Substitutions in an antibody Fv against a mannitol-specific enzyme IIA

The target is the mannitol-specific phosphotransferase enzyme IIA component of Mycoplasma pneumoniae. The site considered here combines helices with neighboring loops and presents a mixture of hydrophobic, polar and charged side chains.

Target sequence: MKLLKNNIYINVYLKNKQEIFEFVFKKFKEDGAVLDSFLPAIVERDKAASVAIGNYLFLPHPVYDEIANIQKEKMVFIGLKDVINIDGQPIKFICGLALKGEHQMDALQSLAIAFSDPEEVEKLVKDKDLTQDKVLEFLAKHN

Starting Fv: VH: QVQLVQSGAEVKKPGASVKVSCKAFGYTSNFAPMHWVRQAPGQGLEWVGWIFPGLGEINYAQKFQGRVTMTRDTSISTAYMELSRLRSDDTAVYYCARQSLRSRGLYIWGQGTMVTVSS VL: DIQMTQSPSSVSASVGDRVTIACRASESIGNRLNWYQQRPGKAPQLLIYAASKLQSGVPSRFSGSGSGTDFTLTINSLQPEDFATYYCQQGSWDSTTFGGGTKLEIK

The predicted pose of the binder on its target:
Amino acid sequence: MKLLKNNIYINVYLKNKQEIFEFVFKKFKEDGAVLDSFLPAIVERDKAASVAIGNYLFLPHPVYDEIANIQKEKMVFIGLKDVINIDGQPIKFICGLALKGEHQMDALQSLAIAFSDPEEVEKLVKDKDLTQDKVLEFLAKHN
Amino acid sequence: QVQLVQSGAEVKKPGASVKVSCKAFGYTSNFAPMHWVRQAPGQGLEWVGWIFPGLGEINYAQKFQGRVTMTRDTSISTAYMELSRLRSDDTAVYYCARQSLRSRGLYIWGQGTMVTVSS
Amino acid sequence: DIQMTQSPSSVSASVGDRVTIACRASESIGNRLNWYQQRPGKAPQLLIYAASKLQSGVPSRFSGSGSGTDFTLTINSLQPEDFATYYCQQGSWDSTTFGGGTKLEIK
Repeated sequence: MKLLKNNIYINVYLKNKQEIFEFVFKKFKEDGAVLDSFLPAIVERDKAASVAIGNYLFLPHPVYDEIANIQKEKMVFIGLKDVINIDGQPIKFICGLALKGEHQMDALQSLAIAFSDPEEVEKLVKDKDLTQDKVLEFLAKHN
Repeated sequence: QVQLVQSGAEVKKPGASVKVSCKAFGYTSNFAPMHWVRQAPGQGLEWVGWIFPGLGEINYAQKFQGRVTMTRDTSISTAYMELSRLRSDDTAVYYCARQSLRSRGLYIWGQGTMVTVSS
Repeated sequence: DIQMTQSPSSVSASVGDRVTIACRASESIGNRLNWYQQRPGKAPQLLIYAASKLQSGVPSRFSGSGSGTDFTLTINSLQPEDFATYYCQQGSWDSTTFGGGTKLEIK
């Protein structure tokens, strides 16, 4: 599943984990991609093991075999206005996943590759002129 | 560059449990799955399961469901596999192996841990 | 579960020979097929990934081919260090499976 340009939001002001989950859920709900049960599903997944996985990246997603709350597959990418601290890690970027099975695993691994170089991630964090196109280029560069 | 070092050999009685550790040196990415693979004497390779250290996701081979637990401690770059209710046919060398993100091939292997189950 | 069938289970060959080892998947796995070499008493080592791509440091006498369900490992001009056991492996998204192995012995 490919991230669509109009699902990339930049300079978003979110203060904490709860606001991030609610924003991600709202974007998916508006598109008819998920049922209401998706929100508690991503909350419960994060409680089991934090989805703040390093290099400024936070990955809201449900347990990979929990697919009943997904009506159509979507991704959302969020560039925060400010770096915030979540679970002891600095966060600037969020990628929410409403994906099933192999598609979710492929997306998680592709994001891991894209965010694996700390120096390249730092450049993205510091880019005051970040655009949706720059995000797409960054995500595609290491694939 | 990346090296996986496993805990030493274990001798156990039937019904006991064993916990094998696998410490990574060099590269400490939380983004690469760690697999466990065993090999009984004179036999082929058998996949036990994987753990995705950064996310804590796990998947066990059906044969081991209910008897295996895979955990990790990312602060010391160490993965663990615990196998319970041991039987004599669990006697094997247990390997940890690091998956390549792109190819899904297991390109770095630990030295193996011999686990012997006998009365 | 995807079953992986290797053939032959063993093969005897001489230094300089060309050897071909087959691996068949029970369903299509695209190019998600890897090959490993295991020398006696050692951990396995990755030789080939994505069906046909050589892992860094692997000699060019090793090659892999195939896609879908049928795959082949070829060793051209065998060397003494090539006498080992070879395993194929499928890399499905949620699990993995090894073939039963092919033992390559000196004739």

Every structure and outcome here is computed, and none has been tested at the bench. Numbering runs sequentially along each chain rather than by an antibody scheme. Binder residues carry the label VH or VL, and unlabeled residues belong to the target. Each candidate is made from the incumbent, the best design so far. At first that is the starting Fv, which cannot be placed reliably on the target.

The first candidate changes VH with F to T at position 31, P to S at position 33, L to W at position 55 and R to V at position 102. It ranks worse and is dropped. The substitutions span all three VH binding loops, but neither design has a trustworthy pose, so contacts cannot explain the loss.

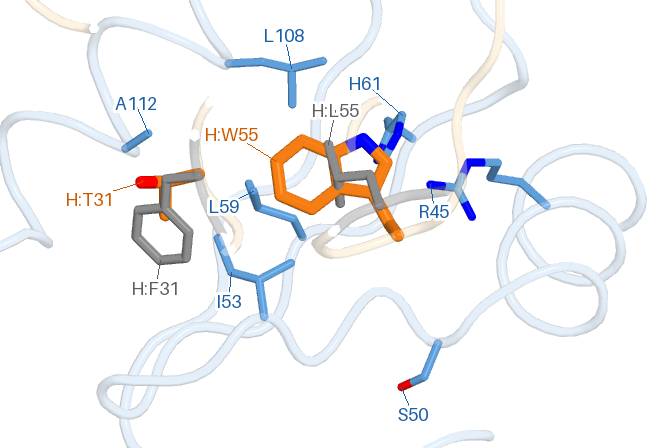
VH L to W at position 55 and F to T at position 31, with old side chains gray, new ones orange and target residues, including R45, I53 and A112, blue. These views use one predicted model apiece and draw its polar contacts as dashes; the text goes by what most predictions agree on, which may be fewer bonds.

Next, Q to L at position 99 of VH is predicted to be neutral, and the incumbent stays. The leucine replaces a polar amide in CDR-H3 but finds no lasting contact with the target.

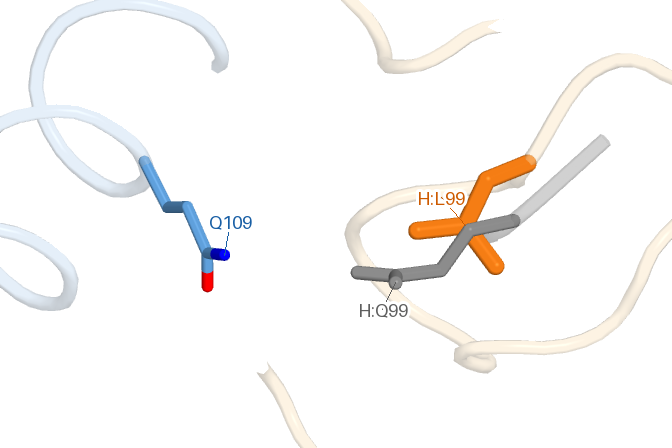
VH Q to L at position 99, with target Q109.

R to K at position 102 of VH ranks about level with the start and is not kept. It preserves a positive charge in CDR-H3, and the binding mode remains unresolved.

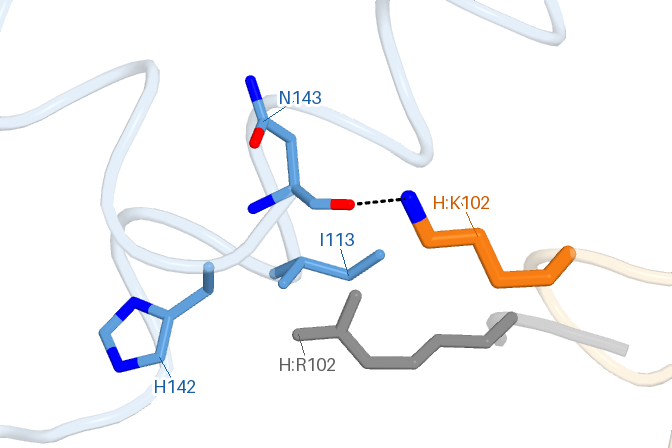
VH R to K at position 102, with target I113, H142 and N143.

With W to V at position 93 of VL, predicted binding is stronger, and this candidate becomes the incumbent. There is now a credible pose, in which the CDR-L3 valine rests against M105 and D106 while its backbone hydrogen bonds to Q109. Perhaps the indole is too bulky to let the loop approach this helix.

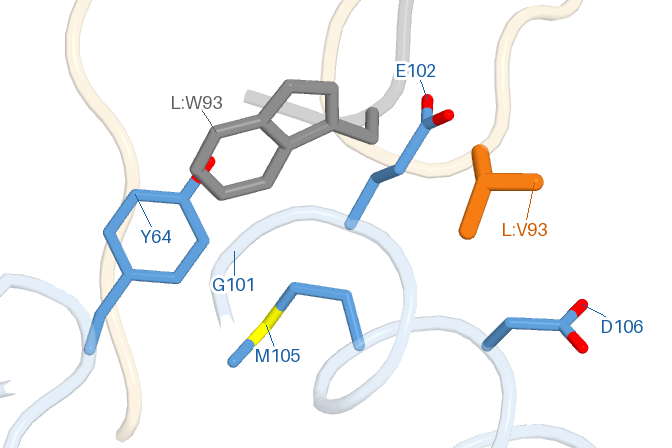
VL W to V at position 93, with target Y64, E102, M105 and D106.

L to V at position 101 of VH is disfavored by the calculation and set aside. The incumbent's CDR-H3 leucine lies against I113, and with valine the pose becomes uncertain. In this background, the interface may depend on leucine's longer reach.

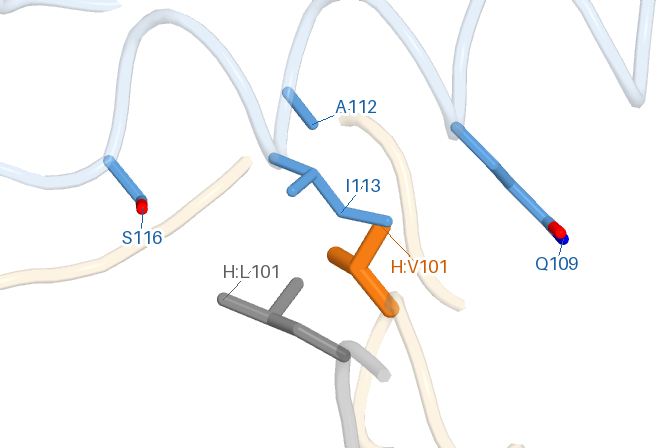
VH L to V at position 101, with target Q109, A112, I113 and S116.

Another VH candidate combines F to V at position 31, A to Q at position 32, L to V at position 101 and R to K at position 102. It is expected to be a weaker binder and is discarded. In the incumbent, VH F31 covers I53, G54, N55 and A112, and VH L101 meets I113, whereas VH A32 has no persistent partner and VH R102 only grazes H142. The candidate has no dependable pose. The substitution at VH position 101 is a suspect, having just failed alone, but the others may contribute.

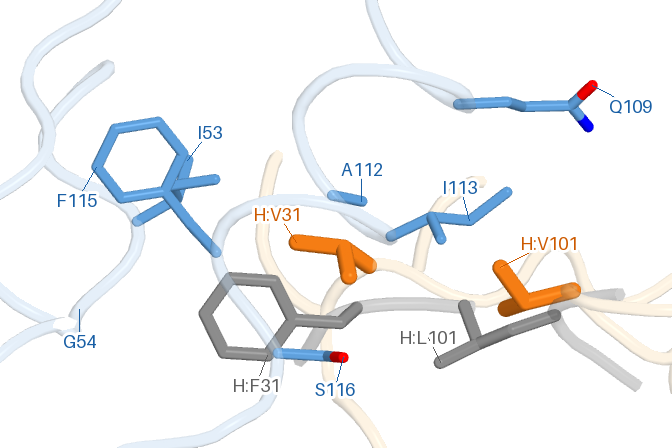
VH F to V at position 31 and L to V at position 101, with target I53, G54, Q109, A112 and I113.

Q to Y at position 99 of VH leaves predicted binding about the same, so the glutamine stays. Its hydrogen bond to Q109 disappears, and tyrosine offers no stable contact in return. VH R104 also releases Q109, and VL V93 leaves D106. In apparent compensation, VH N30 hydrogen bonds to the I53 backbone, VH F31 reaches F115 and S116, and VL D94 no longer sits near the like charge of E102.

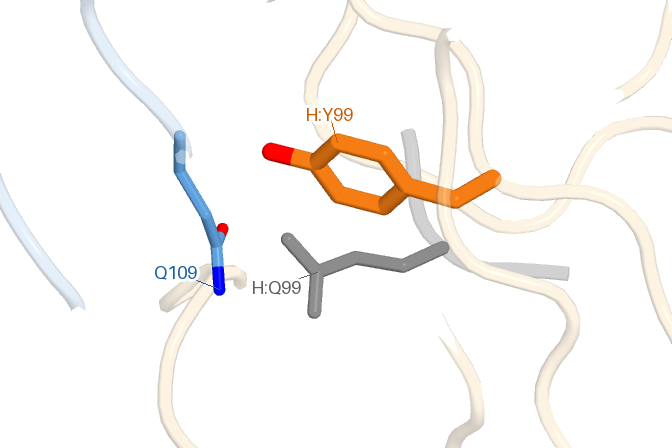
VH Q to Y at position 99, with target Q109.

The next candidate carries F to V at position 31, G to A at position 54 and E to D at position 57 in VH, plus V to N at position 93 in VL. It ranks better, and all four are carried forward. VH V31 keeps A112 and adds I113, giving up the loop from I53 to N55. In CDR-H2, VH A54 skims I53, where glycine skimmed both S50 and I53. The shorter VH D57 retains the salt bridge to R45 and hydrogen bond to H61, and also nestles against that histidine. VL N93 trades valine's contacts for packing against E102 and a hydrogen bond to D106, a sensible role for an amide beside acids.

Elsewhere, VH W50 gains Y64, VH L101 gains Q109, and VH R104 exchanges its bond to Q109 for a salt bridge with E102. VL D94 loses its packing and like-charge encounter with E102. Better charge matching is a plausible reason for the gain, but no single substitution can take the credit.

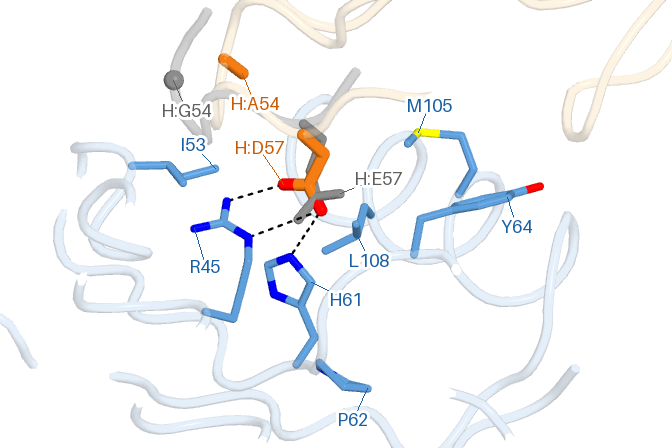
VH E to D at position 57 and G to A at position 54, with target R45, I53, H61 and Y64.

Then come W to I at position 50, L to Y at position 55 and D to N at position 57 in VH, with R to N at position 32 in VL. Predicted binding is far weaker, and the incumbent stands. Each replaced residue has a job: VH W50 lies against Y64 and M105, while VH L55 sits among V51, I53 and L108 with its backbone bonded to R45. VH D57 and VL R32 form salt bridges with R45 and E102, respectively. Neutralizing both charges and reshaping both hydrophobic side chains leaves no reliable pose, though the damage cannot be apportioned.

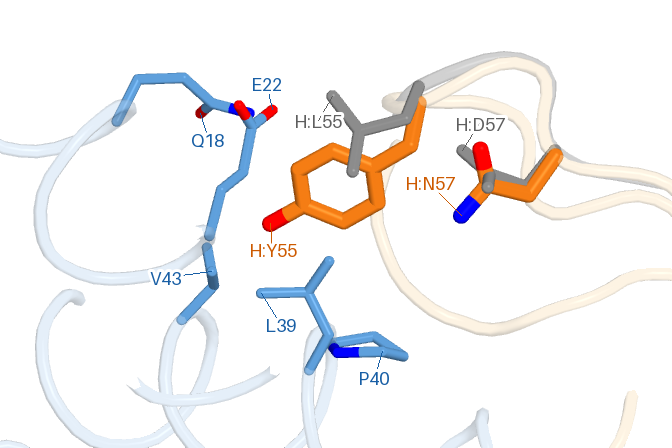
VH L to Y at position 55 and D to N at position 57, with the old binder laid onto the new pose and target Q18, E22, L39, P40 and V43 drawn.

The substitution R to K at position 104 of VH is predicted to be beneficial and is adopted. Arginine in this CDR-H3 position pairs with both E102 and D106, whereas lysine pairs only with D106. VL D94 also loses its packing against Y64. Since contacts are only lost, they do not explain the improvement.

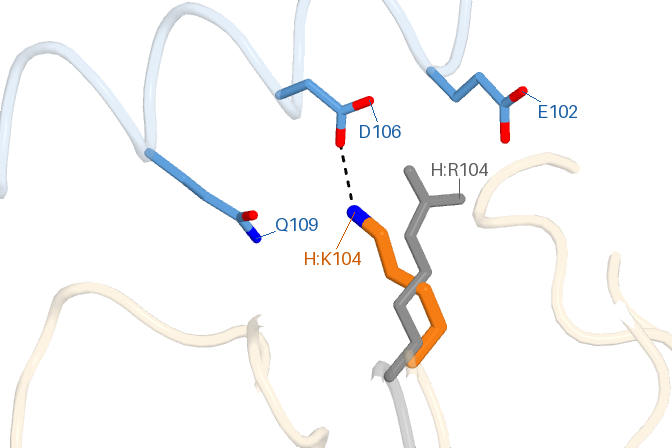
VH R to K at position 104, with target E102, D106 and Q109.

W to M at position 50 of VH ranks worse, so tryptophan is retained. Methionine keeps M105 but loses Y64, suggesting that the broad indole is better at spanning both. The salt bridge from VH K104 to D106 also goes, as do the bonds from the VL N93 and VL D94 backbones to Y64. A new hydrogen bond from VH N59 to Y64, and packing of VL S92 against E102 and VL N93 against M105, apparently do not compensate.

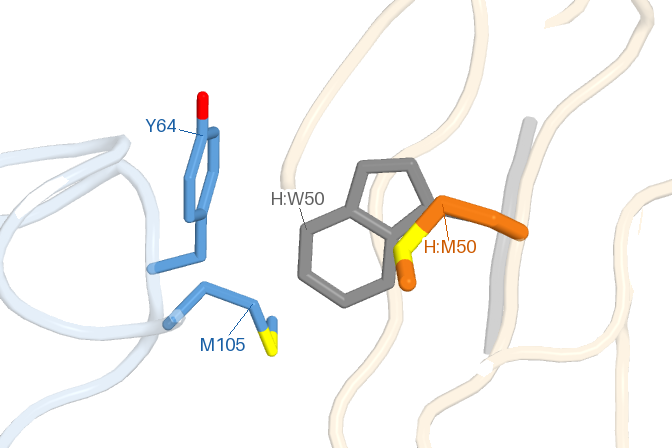
VH W to M at position 50, with target Y64 and M105.

D to G at position 94 of VL is favored by the calculation and joins the incumbent. Aspartate hydrogen bonds to Y64 and the E102 backbone, while glycine merely brushes both residues. Its neighbor VL N93, however, swaps a backbone bond to Y64 for one to E102, settles against M105 and hydrogen bonds to Q109. Glycine may free the loop to seat that asparagine, while removing a negative charge beside an acidic patch.

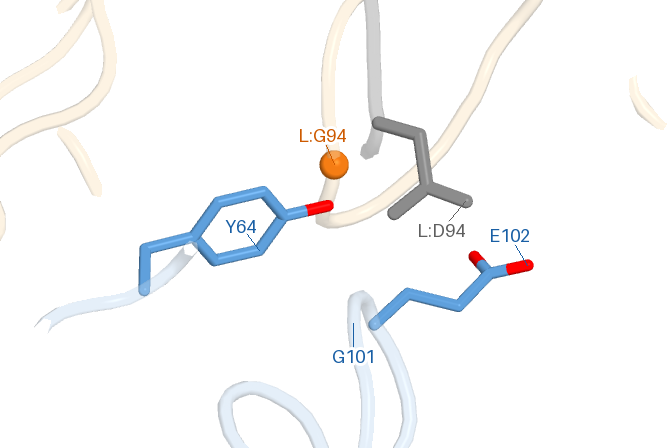
VL D to G at position 94, with target Y64, G101 and E102.

With A to E at position 32 of VH, the Fv is expected to be a stronger binder and takes over as incumbent. The CDR-H1 alanine has only a glancing contact with Q109, glutamate has no consistent partner, and VH V31 loses its contact with A112. Nothing in these contacts accounts for the gain.

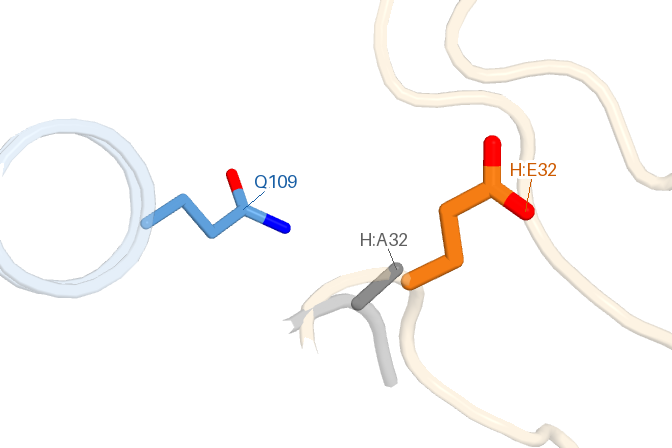
VH A to E at position 32, with target Q109.

L to V at position 101 of VH, tried on this incumbent, ranks slightly better and is kept. Both side chains lie against Q109. When the same substitution was disfavored, leucine contacted I113 instead, so its extra length may have become dispensable as the surrounding interface changed.

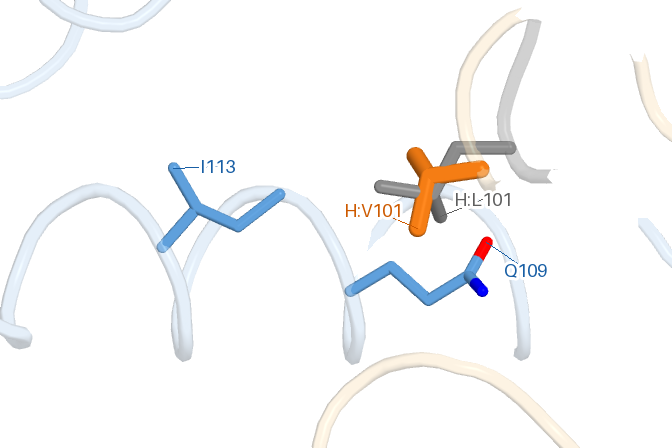
VH L to V at position 101, with target Q109 and I113.

This candidate is the best overall, ranking far better than the start and having a confidently predicted interface. It carries VH V31, E32, A54, D57, V101 and K104, together with VL N93 and G94.

Final Fv: VH: QVQLVQSGAEVKKPGASVKVSCKAFGYTSNVEPMHWVRQAPGQGLEWVGWIFPALGDINYAQKFQGRVTMTRDTSISTAYMELSRLRSDDTAVYYCARQSVRSKGLYIWGQGTMVTVSS VL: DIQMTQSPSSVSASVGDRVTIACRASESIGNRLNWYQQRPGKAPQLLIYAASKLQSGVPSRFSGSGSGTDFTLTINSLQPEDFATYYCQQGSNGSTTFGGGTKLEIK

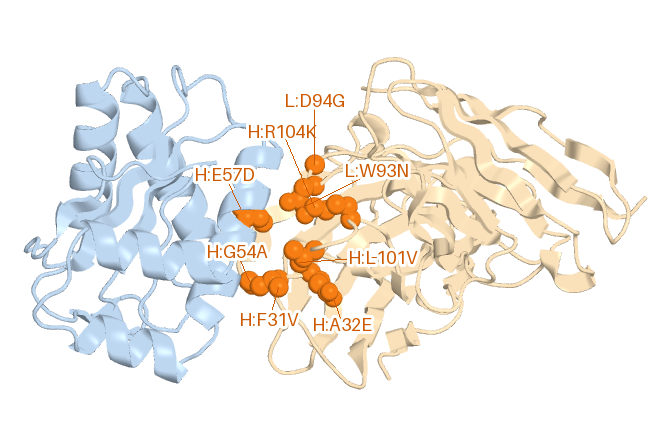
The whole final complex, with the target pale blue, the binder pale orange and side chains that differ from the start as orange spheres.

The predictions favor a hydrophobic center built on aromatics, with VH W50 against Y64 and M105 and VH F52 against M105, L108 and Q109. Aliphatic side chains surround it: VH A54 and VH L55 at I53, VH V31 at A112 and I113, and VH V101 at Q109. Around these, they favor complementary polar groups, namely an acid at VH position 57 for R45 and H61, a base at VL position 32 for E102, and an amide at VL position 93 for D106 and Q109, with glycine beside it. Lysine at VH position 104 and glutamate at VH position 32 are also preferred, although neither has an evident contact in the final complex. The calculations argue against shrinking VH W50, keeping an acid at VL position 94 near E102, or disturbing the hydrophobic contacts and salt bridges together. The preferred size at VH position 101 depends on its surroundings, so a substitution rejected in one background can deserve another look.